Q: The target is diphosphoinositol polyphosphate phosphohydrolase 1 from Nosema: MSKTTKAGTIPVYGKDVILVQSIRHPGRLVLPKGKIKKGENPLDAAKRETLEETGAIGTIDPTVVFYNDSTVYYLMRVDKLLKNYDEKDERHRQQMKFDHVEDSLRVQDKIKRIVRDTKKHLE

The starting antibody Fv, each chain numbered sequentially, is: VH: EVKLEESGGGLVQPGGSMKLSCAASGFTSGVYQIDWVRQSPEKGLEWVAEIYNFGDEDAIHYAESVKGRFTVSRDDSKSSVYLQMNSLRAEDTGIYYCSGNEQKYWGQGTLVTVSA VL: QVVLTQSPGIMSASPGEKVTITCSASSSVYYMYWFQQKPGTSPKLWIYSTNKLISGVPARFRGSGSGTSYSLTISRMEAEDAATYYCQQDEMNQLTFGGGTKLEIK

A model of the two together, with the target as the first chain:
């Protein structure tokens, strides 16, 4: 039984993945995620953090789930990508083709693996 | 074959302006990131600016030594990135490279000389 | 911004010698990058994310380190390794290079 303290999504918009600059290391790209609040369900936390960090709104597929370092990630099919959102001025979002994610030197191997496996579910 | 080609360098007086171009070709999925890096005998390699293509908006960062004087822009229809350099100083002299997709690809460089 | 200090500035090595080039950061960084440059050519990314070799880089090259102390090692010097090597970091959206180490063959 894994101890999950954070929740996030793999936001897929068309044939792209939405990533964000890391606050701690702005030269790095990460999936949106954050702490699950007390009494908050992980799916709701994932949606909230994704909206705050990327402006992405969409439908979560709860059957596509990945775990990494106490974080649960859900596939989100993005319906809308807002131009204004809470963290717009704190970190930039990156809409990136799946092939670019795989080739990037700034995306961690663990994140690449999650995105690669997500692509298989979309085919 | 992936290629980056700089152009626009030359001789300019202090206080002058110059615009460099970086043309990209051969990128199957496009260029998602470009750096400008300059090199001189006195300072070695010096990062100048970067641009990430982030969906709707670019993320652009500048070295402190060029903030307010240099501006990066893109023209996707020409697969090109530009470096507008204003208020040029002698210490801006060097070979200017563009490098792409997290510095995996480099152009040949273009020489900028700032001299009275 | 993070200042990178490379040591030595210039060195020579005979074929087969082990070479170590160091890069010291003024504050802690997560990753170090290394570039090789030969006269009259553009720099080439050589080692990324501290210890990963770019495709085509000979296996005799190795990157290591953490925090403020990083190094590039060549297990057995070869004539083709003569070049200038630069370290680079990318913390806080401010990329900085070290001053370079010119490596010559004896």
């Amino acid at each position: 039984m894994s101890k999950t303290t954070k929740a996030g999504t793999i936001p897929v918009y068309g044939k792209d993945v939405i990533l964000v600059q890391s606050i701690r290391h702005p030269g790095r790209l990460v999936l949106p995620k954050g702490k699950i609040k007390k009494g908050e369900n992980p799916l709701d936390a994932a949606k909230r953090e994704t909206l705050e960090e990327t402006g992405a709104i969409g439908t979560i597929d709860p059957t596509v789930v990945f775990y990494n370092d106490s974080t649960v990630y859900y596939l989100m099919r993005v319906d809308k990508l807002l131009k204004n959102y809470d963290e717009k001025d704190e970190r930039h979002r990156q809409q990136m083709k799946f092939d670019h994610v795989e080739d990037s030197l700034r995306v961690q191997d663990k994140i690449k693996r999650i995105v690669r496996d997500t692509k298989k579910h979309l085919e | 074959e992936v290629k980056l080609e700089e152009s626009g360098g030359g001789l300019v007086q202090p206080g002058g302006s110059m615009k460099l171009s970086c043309a990209a070709s051969g990128f199957t999925s496009g260029v998602y990131q470009i750096d400008w890096v300059r090199q001189s005998p006195e300072k070695g390699l010096e990062w100048v600016a970067e641009i990430y293509n982030f969906g709707d908006e670019d993320a652009i960062h500048y070295a402190e030594s060029v903030k307010g004087r240099f501006t990066v822009s893109r023209d996707d229809s020409k697969s090109s990135v530009y470096l507008q350099m204003n208020s040029l100083r002698a210490e801006d002299t060097g070979i200017y490279y563009c490098s792409g997709n997290e510095q995996k690809y480099w152009g040949q460089g273009t020489l900028v000389t700032v001299s009275a | 911004q993070v200042v990178l200090t490379q040591s030595p500035g210039i060195m020579s090595a005979s074929p087969g010698e082990k070479v170590t080039i160091t890069c010291s950061a003024s504050s802690s960084v997560y990753y170090m990058y290394w570039f090789q440059q030969k006269p009259g050519t553009s720099p080439k990314l050589w080692i990324y994310s501290t210890n990963k070799l770019i495709s085509g880089v000979p296996a005799r090259f190795r990157g290591s380190g953490s925090g403020t102390s990083y190094s590039l090692t060549i297990s057995r010097m070869e004539a083709e390794d003569a070049a200038t090597y630069y370290c680079q970091q990318d913390e806080m959206n401010q990329l900085t290079f070290g001053g370079g180490t010119k490596l010559e063959i004896k």

A: All structures and binding outcomes here are computed estimates, with no measurement behind them.

Q: What comes of VH D to N at position 56, VH K to R at position 104 and VL D to Y at position 90?

A: This ranks better and becomes the working design. The start has no reliable placement, but now VH N56 hydrogen-bonds to target Q95, VH R104 forms a salt bridge with target D103, and VL Y90 hydrogen-bonds to target R106. Any of these could contribute.

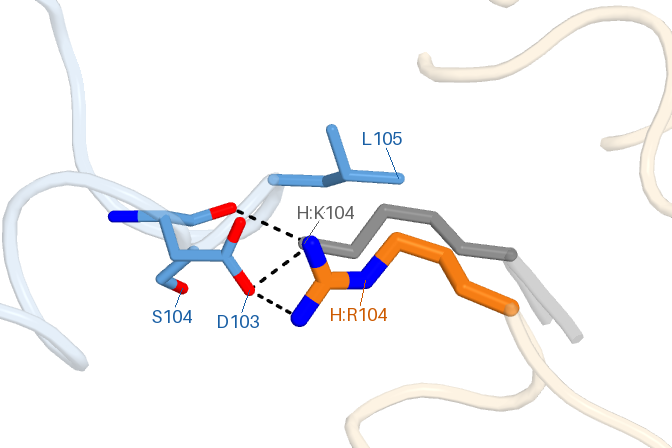
VH K to R at position 104 near target D103 and L105, with the old side chain gray, the new orange and the target blue. The close-ups each come from a single predicted structure, whose polar contacts are dashed; the discussion ignores those that don't recur across predictions.

Q: And VH V to D at position 31, VH Y to F at position 52 and VL E to N at position 91?

A: That ranks far worse and is dropped. VH F52 lacks the hydroxyl for tyrosine's hydrogen bond to target H92, but without a dependable complex the cause is unclear.

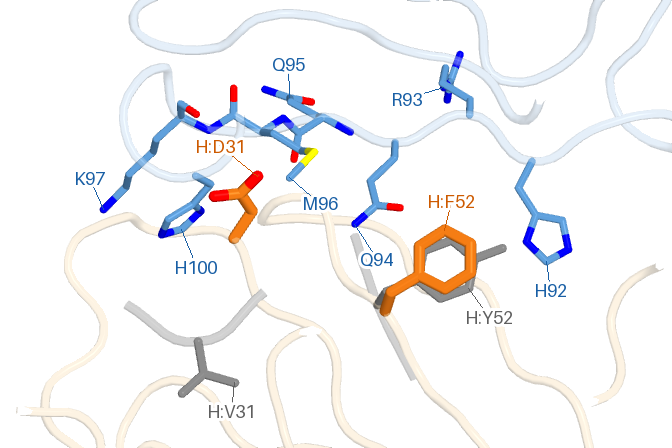
VH Y52 to F and V31 to D, overlaid on the earlier pose near target H92 and K97.

Q: In VL, what about Y to V at position 48, S to P at position 49 and N to D at position 93?

A: They are expected to hurt badly and are discarded. Previously VL Y48 rests against target L105 and VL N93 hydrogen-bonds to target H92; now the placement is uncertain. Valine may be too short, and proline may distort the loop.

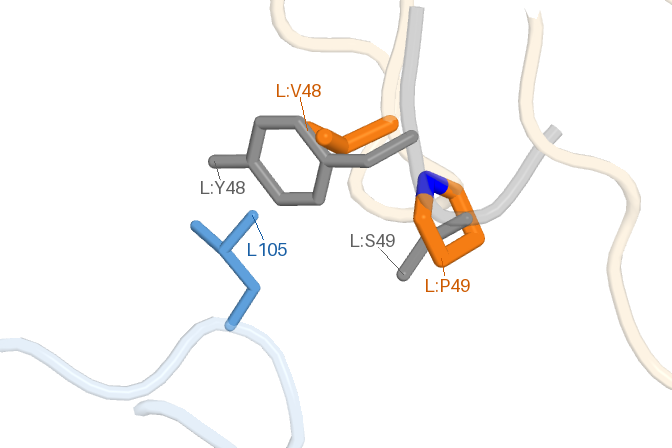
VL Y48 to V and S49 to P, overlaid on the earlier pose beside target L105.

Q: How do VH Y to A at position 52 and VL N to S at position 93 fare?

A: They are far inferior by the score, so neither stays. Both replace hydrogen-bond partners of target H92, and alanine also removes a ring, possibly explaining why no clear binding mode emerges.

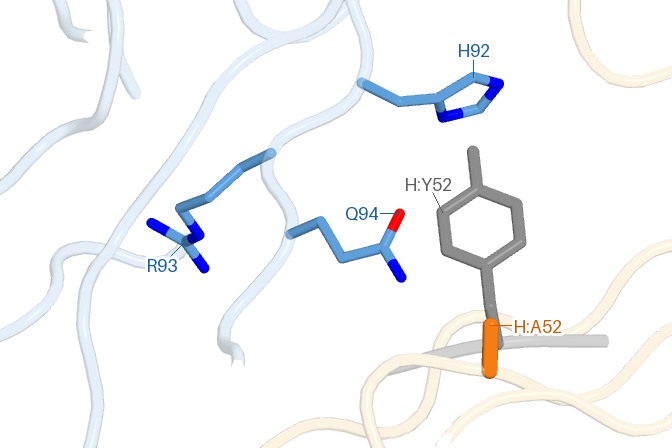
VH Y52 to A near target H92 and Q94.

Q: What of VH N to E at position 56, VL S to F at position 49 and VL M to S at position 92?

A: The set is predicted to be very damaging and is left behind. The docking becomes unreliable, perhaps because it disturbs the bond from VH N56 to target Q95 or removes VL M92's bulk beside target Q21 and H92.

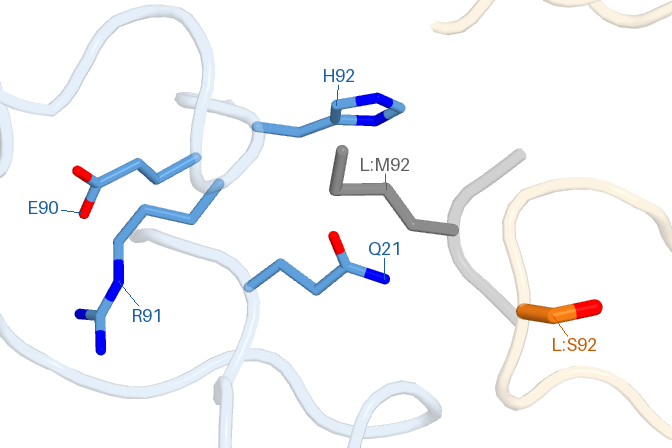
VL M92 to S, overlaid on the earlier pose near target Q21 and H92.

Q: Suppose VH takes T to P at position 28 and Y to F at position 52?

A: The pair is predicted to be advantageous and is carried forward. The antibody shifts, and VH F52 gives up tyrosine's bond to target H92 to lie against target Q94 and H100. VH D58 gains a salt bridge with target R93. VH P28 makes no lasting contact, though it could shape its loop.

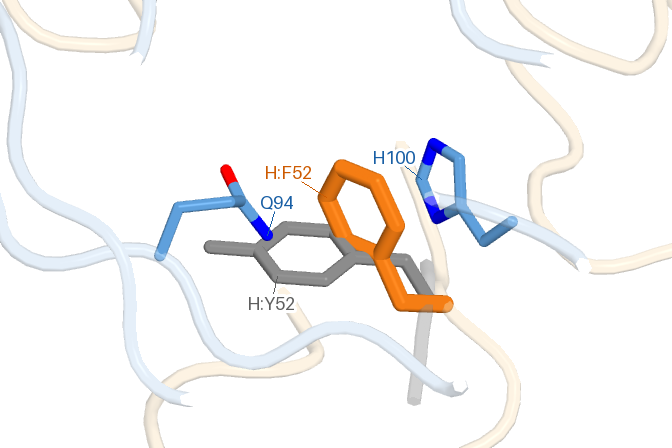
VH Y52 to F near target Q94 and H100, with the old binder overlaid on the new pose.

Q: What about VH F to W at position 54, VL Y to W at position 30 and VL S to E at position 49?

A: They rank far worse, and the working design stands. In it, VH F54 meets target Q95 and VL Y30 meets target P26. Tryptophans might crowd these spots, but the variant yields no trustworthy structure.

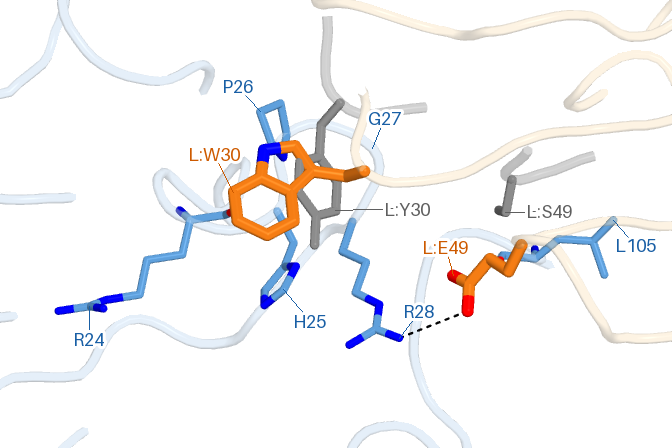
VL Y30 to W and S49 to E near target P26 and L105.

Q: And in VH, F to Y at position 54, E to W at position 57 and D to Y at position 58?

A: These are expected to hurt greatly and are set aside. The salt bridge from VH D58 to target R93 becomes impossible, and the antibody finds no settled position. Trading two acids for bulky rings may be responsible.

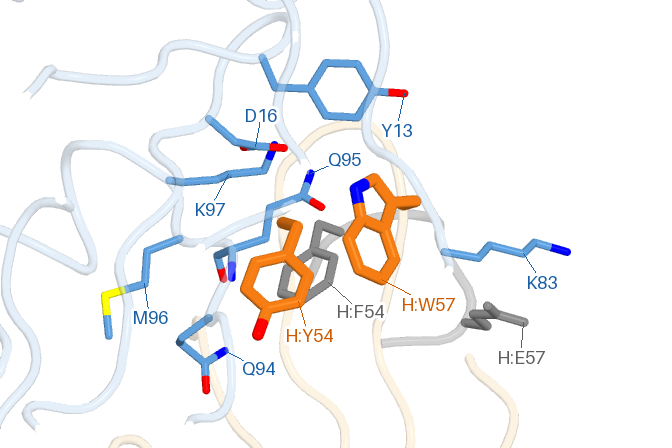
VH F54 to Y and E57 to W, overlaid on the earlier pose near target K83 and Q95.

Q: How about VH F to Y at both positions 52 and 54, with VL Y to L at position 31?

A: This design ranks worse and is not kept. The new tyrosines still touch target Q94 and Q95, but VH Y52 misses target H100. VL L31 keeps target G27 while losing the hydrogen bond to target R28. Either loss could matter.

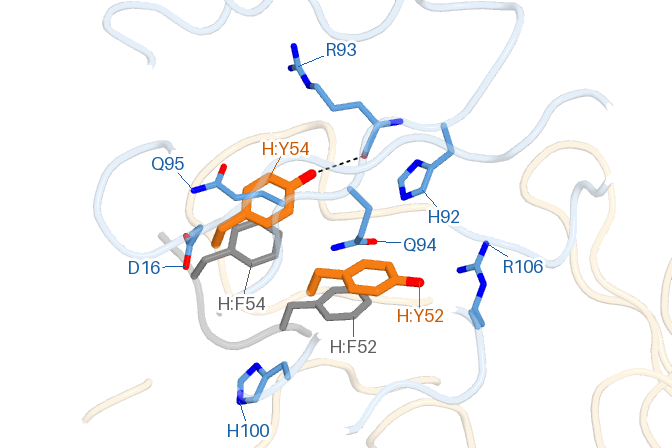
VH F52 and F54 to Y near target Q94, Q95 and H100.

Q: What follows from VH Y to F at position 32 and VL Y to N at position 48?

A: The result is far inferior by the score and is rejected. VH Y32's hydrogen bond to target D103 and VL Y48's ring against target L105 may both be missed, as no convincing complex forms.

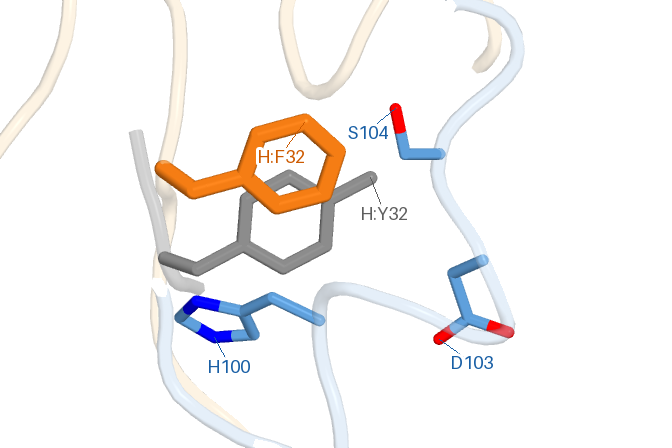
VH Y32 to F near target H100 and D103.

Q: And VH E to Y at position 102, VL Y to Q at position 31 and VL K to W at position 52?

A: They are predicted to be highly damaging, so none is retained. VH E102 hydrogen-bonds to target H100, S104 and the L105 backbone. Tyrosine probably cannot reproduce that network, although the new arrangement is unresolved.

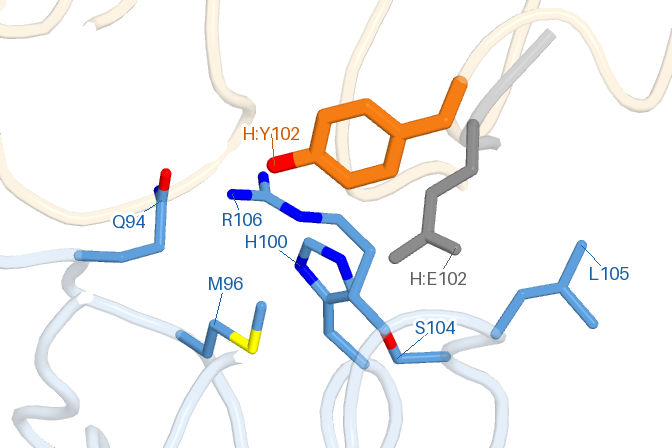
VH E102 to Y, overlaid on the earlier pose near target H100, S104 and R106.

Q: What about VH E to G at position 102, VH R to N at position 104 and VL Y to E at position 33?

A: This too ranks far worse and is dropped. Glycine removes the same carboxylate, while asparagine lacks VH R104's charge for target D103. Those losses plausibly explain the lack of a reliable fit.

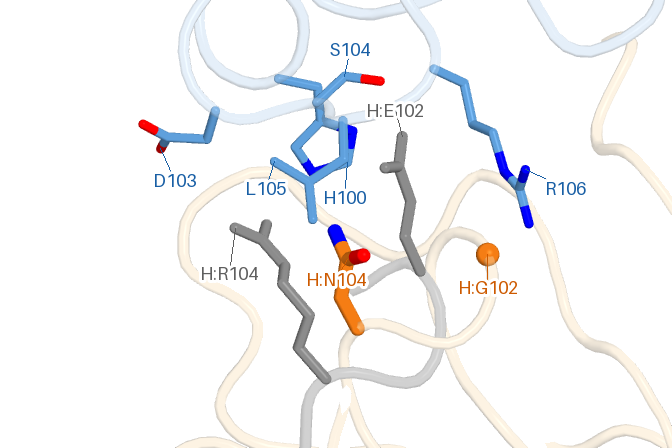
VH E102 to G and R104 to N near target D103 through R106.

Q: In VL, how do E to N at position 91 and M to F at position 92 compare?

A: They are expected to help, and both join the working design. As the pose shifts, VL N91 hydrogen-bonds to target Q21, which glutamate only grazes. Where VL M92 touches target H92, phenylalanine also reaches target Q21, P26 through L29, and R106, suggesting that its ring fills this patch better.

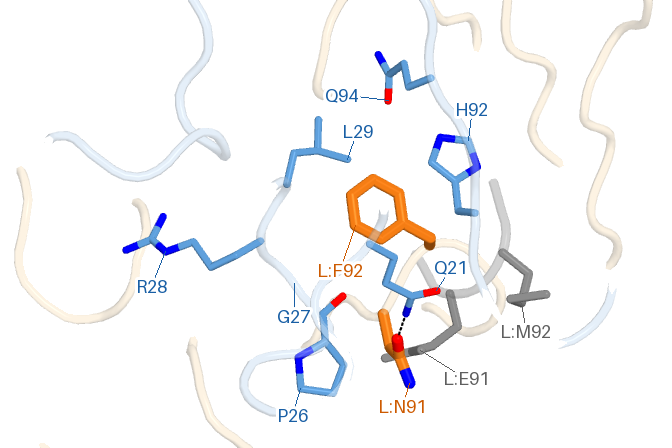
VL M92 to F and E91 to N near target Q21, L29 and H92.

Q: What of VH F to I at position 54, VH G to L at position 55 and VL Y to K at position 90?

A: They rank far worse and are discarded. VL Y90 hydrogen-bonds to target R106, which lysine might repel, and VH F54's ring lies against target H92 and Q94. With the variant's placement doubtful, neither explanation is established.

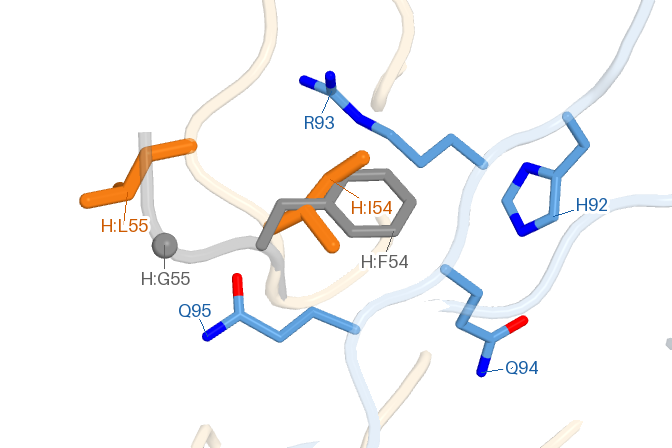
VH F54 to I and G55 to L, overlaid on the earlier pose near target H92 through Q95.

Q: And VH V to D at position 31, VH F to E at position 54 and VL Y to E at position 31?

A: Superior by the score, this becomes the working design. VH D31 forms a salt bridge with target K97, where valine has no stable partner, and VL E31 turns a hydrogen bond with target R28 into a salt bridge. VH E54 loses the ring's contacts, while VH E50 newly pairs with target R106. Charge matching may outweigh that loss. VH D31, VH F52 and VL N91, unfavorable together earlier, are now all present, so context appears to matter.

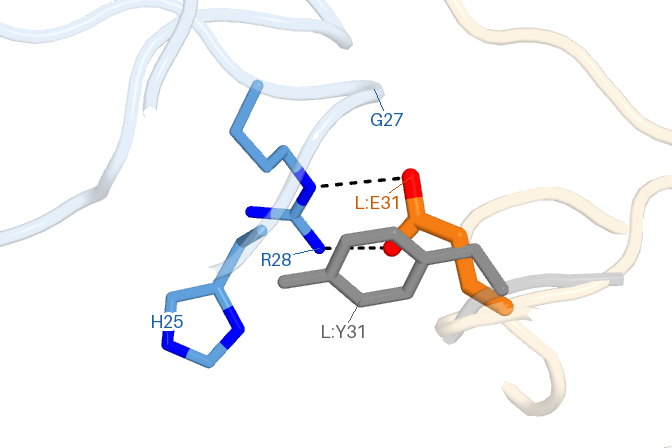
VL Y31 to E near target H25, G27 and R28.

Q: How about VH D to G at position 31, VH E to D at position 102 and VL Y to L at position 48?

A: That is expected to hurt severely and is not adopted. VH G31 loses target K97, and VL L48 no longer reaches target L105. VH D102 gains a salt bridge with target R106 but loses the bond to target S104, so one new charge pair apparently cannot compensate.

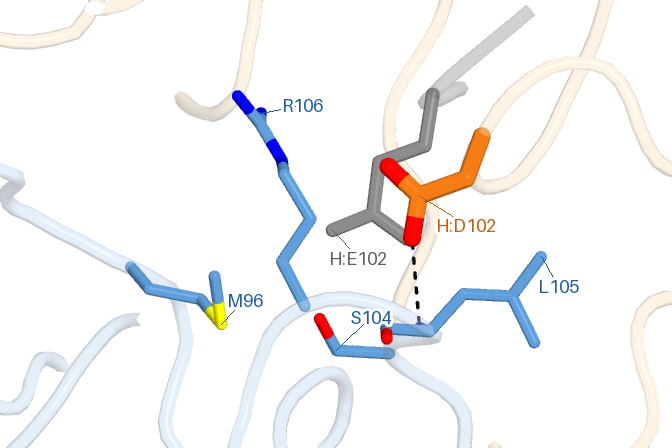
VH E102 to D near target S104, L105 and R106.

Q: What comes of VH G to S at position 55 and VL N to S at position 51?

A: They are predicted to be tolerated, ranking about the same, and the working design stays. VH S55 adds a hydrogen bond to target D16, perhaps offset by the lost bridge from VH D31 to target K97. Neither residue at VL position 51 steadily engages the target.

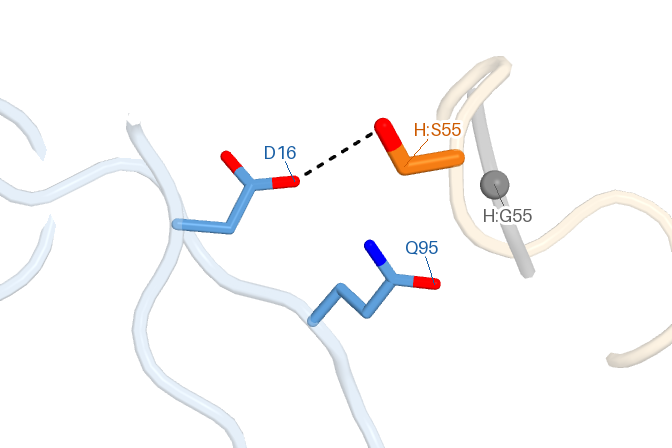
VH G55 to S near target D16 and Q95.

Q: Which design is best overall?

A: The working design, which ranks far better than the start: VH: EVKLEESGGGLVQPGGSMKLSCAASGFPSGDYQIDWVRQSPEKGLEWVAEIFNEGNEDAIHYAESVKGRFTVSRDDSKSSVYLQMNSLRAEDTGIYYCSGNEQRYWGQGTLVTVSA VL: QVVLTQSPGIMSASPGEKVTITCSASSSVYEMYWFQQKPGTSPKLWIYSTNKLISGVPARFRGSGSGTSYSLTISRMEAEDAATYYCQQYNFNQLTFGGGTKLEIK

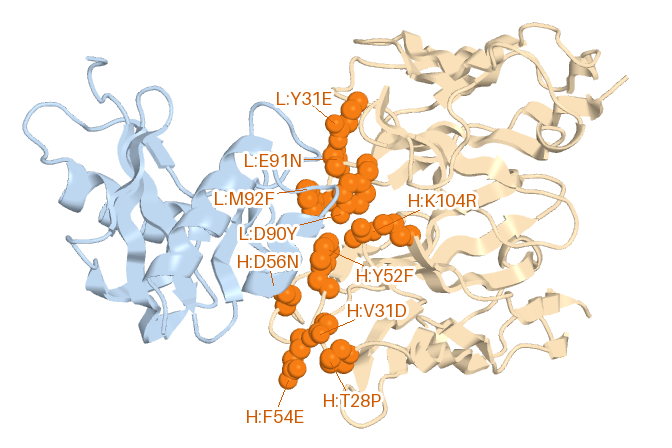
The final complex, with the target pale blue, the binder pale orange and side chains differing from the start as orange spheres.

Q: What does this target want from a binder?

A: The predictions favor acids facing its basic residues: VH D31 at target K97, VH E50 at target R106 and VL E31 at target R28. They favor aromatic rings too, with VH F52 and VL F92 around target H92, VL Y30 at target P26, VL Y48 at target L105 and VL Y90 at target R106. Hydrogen bonds complete the modelled interface, from VH N53 and N56 to target Q95, and from VH E102 and R104 to target D103 through L105.

They argue against shrinking VL Y48, replacing VH E102 or placing positive charge beside target R106. Because the substitutions come in groups, each single-position preference remains an inference.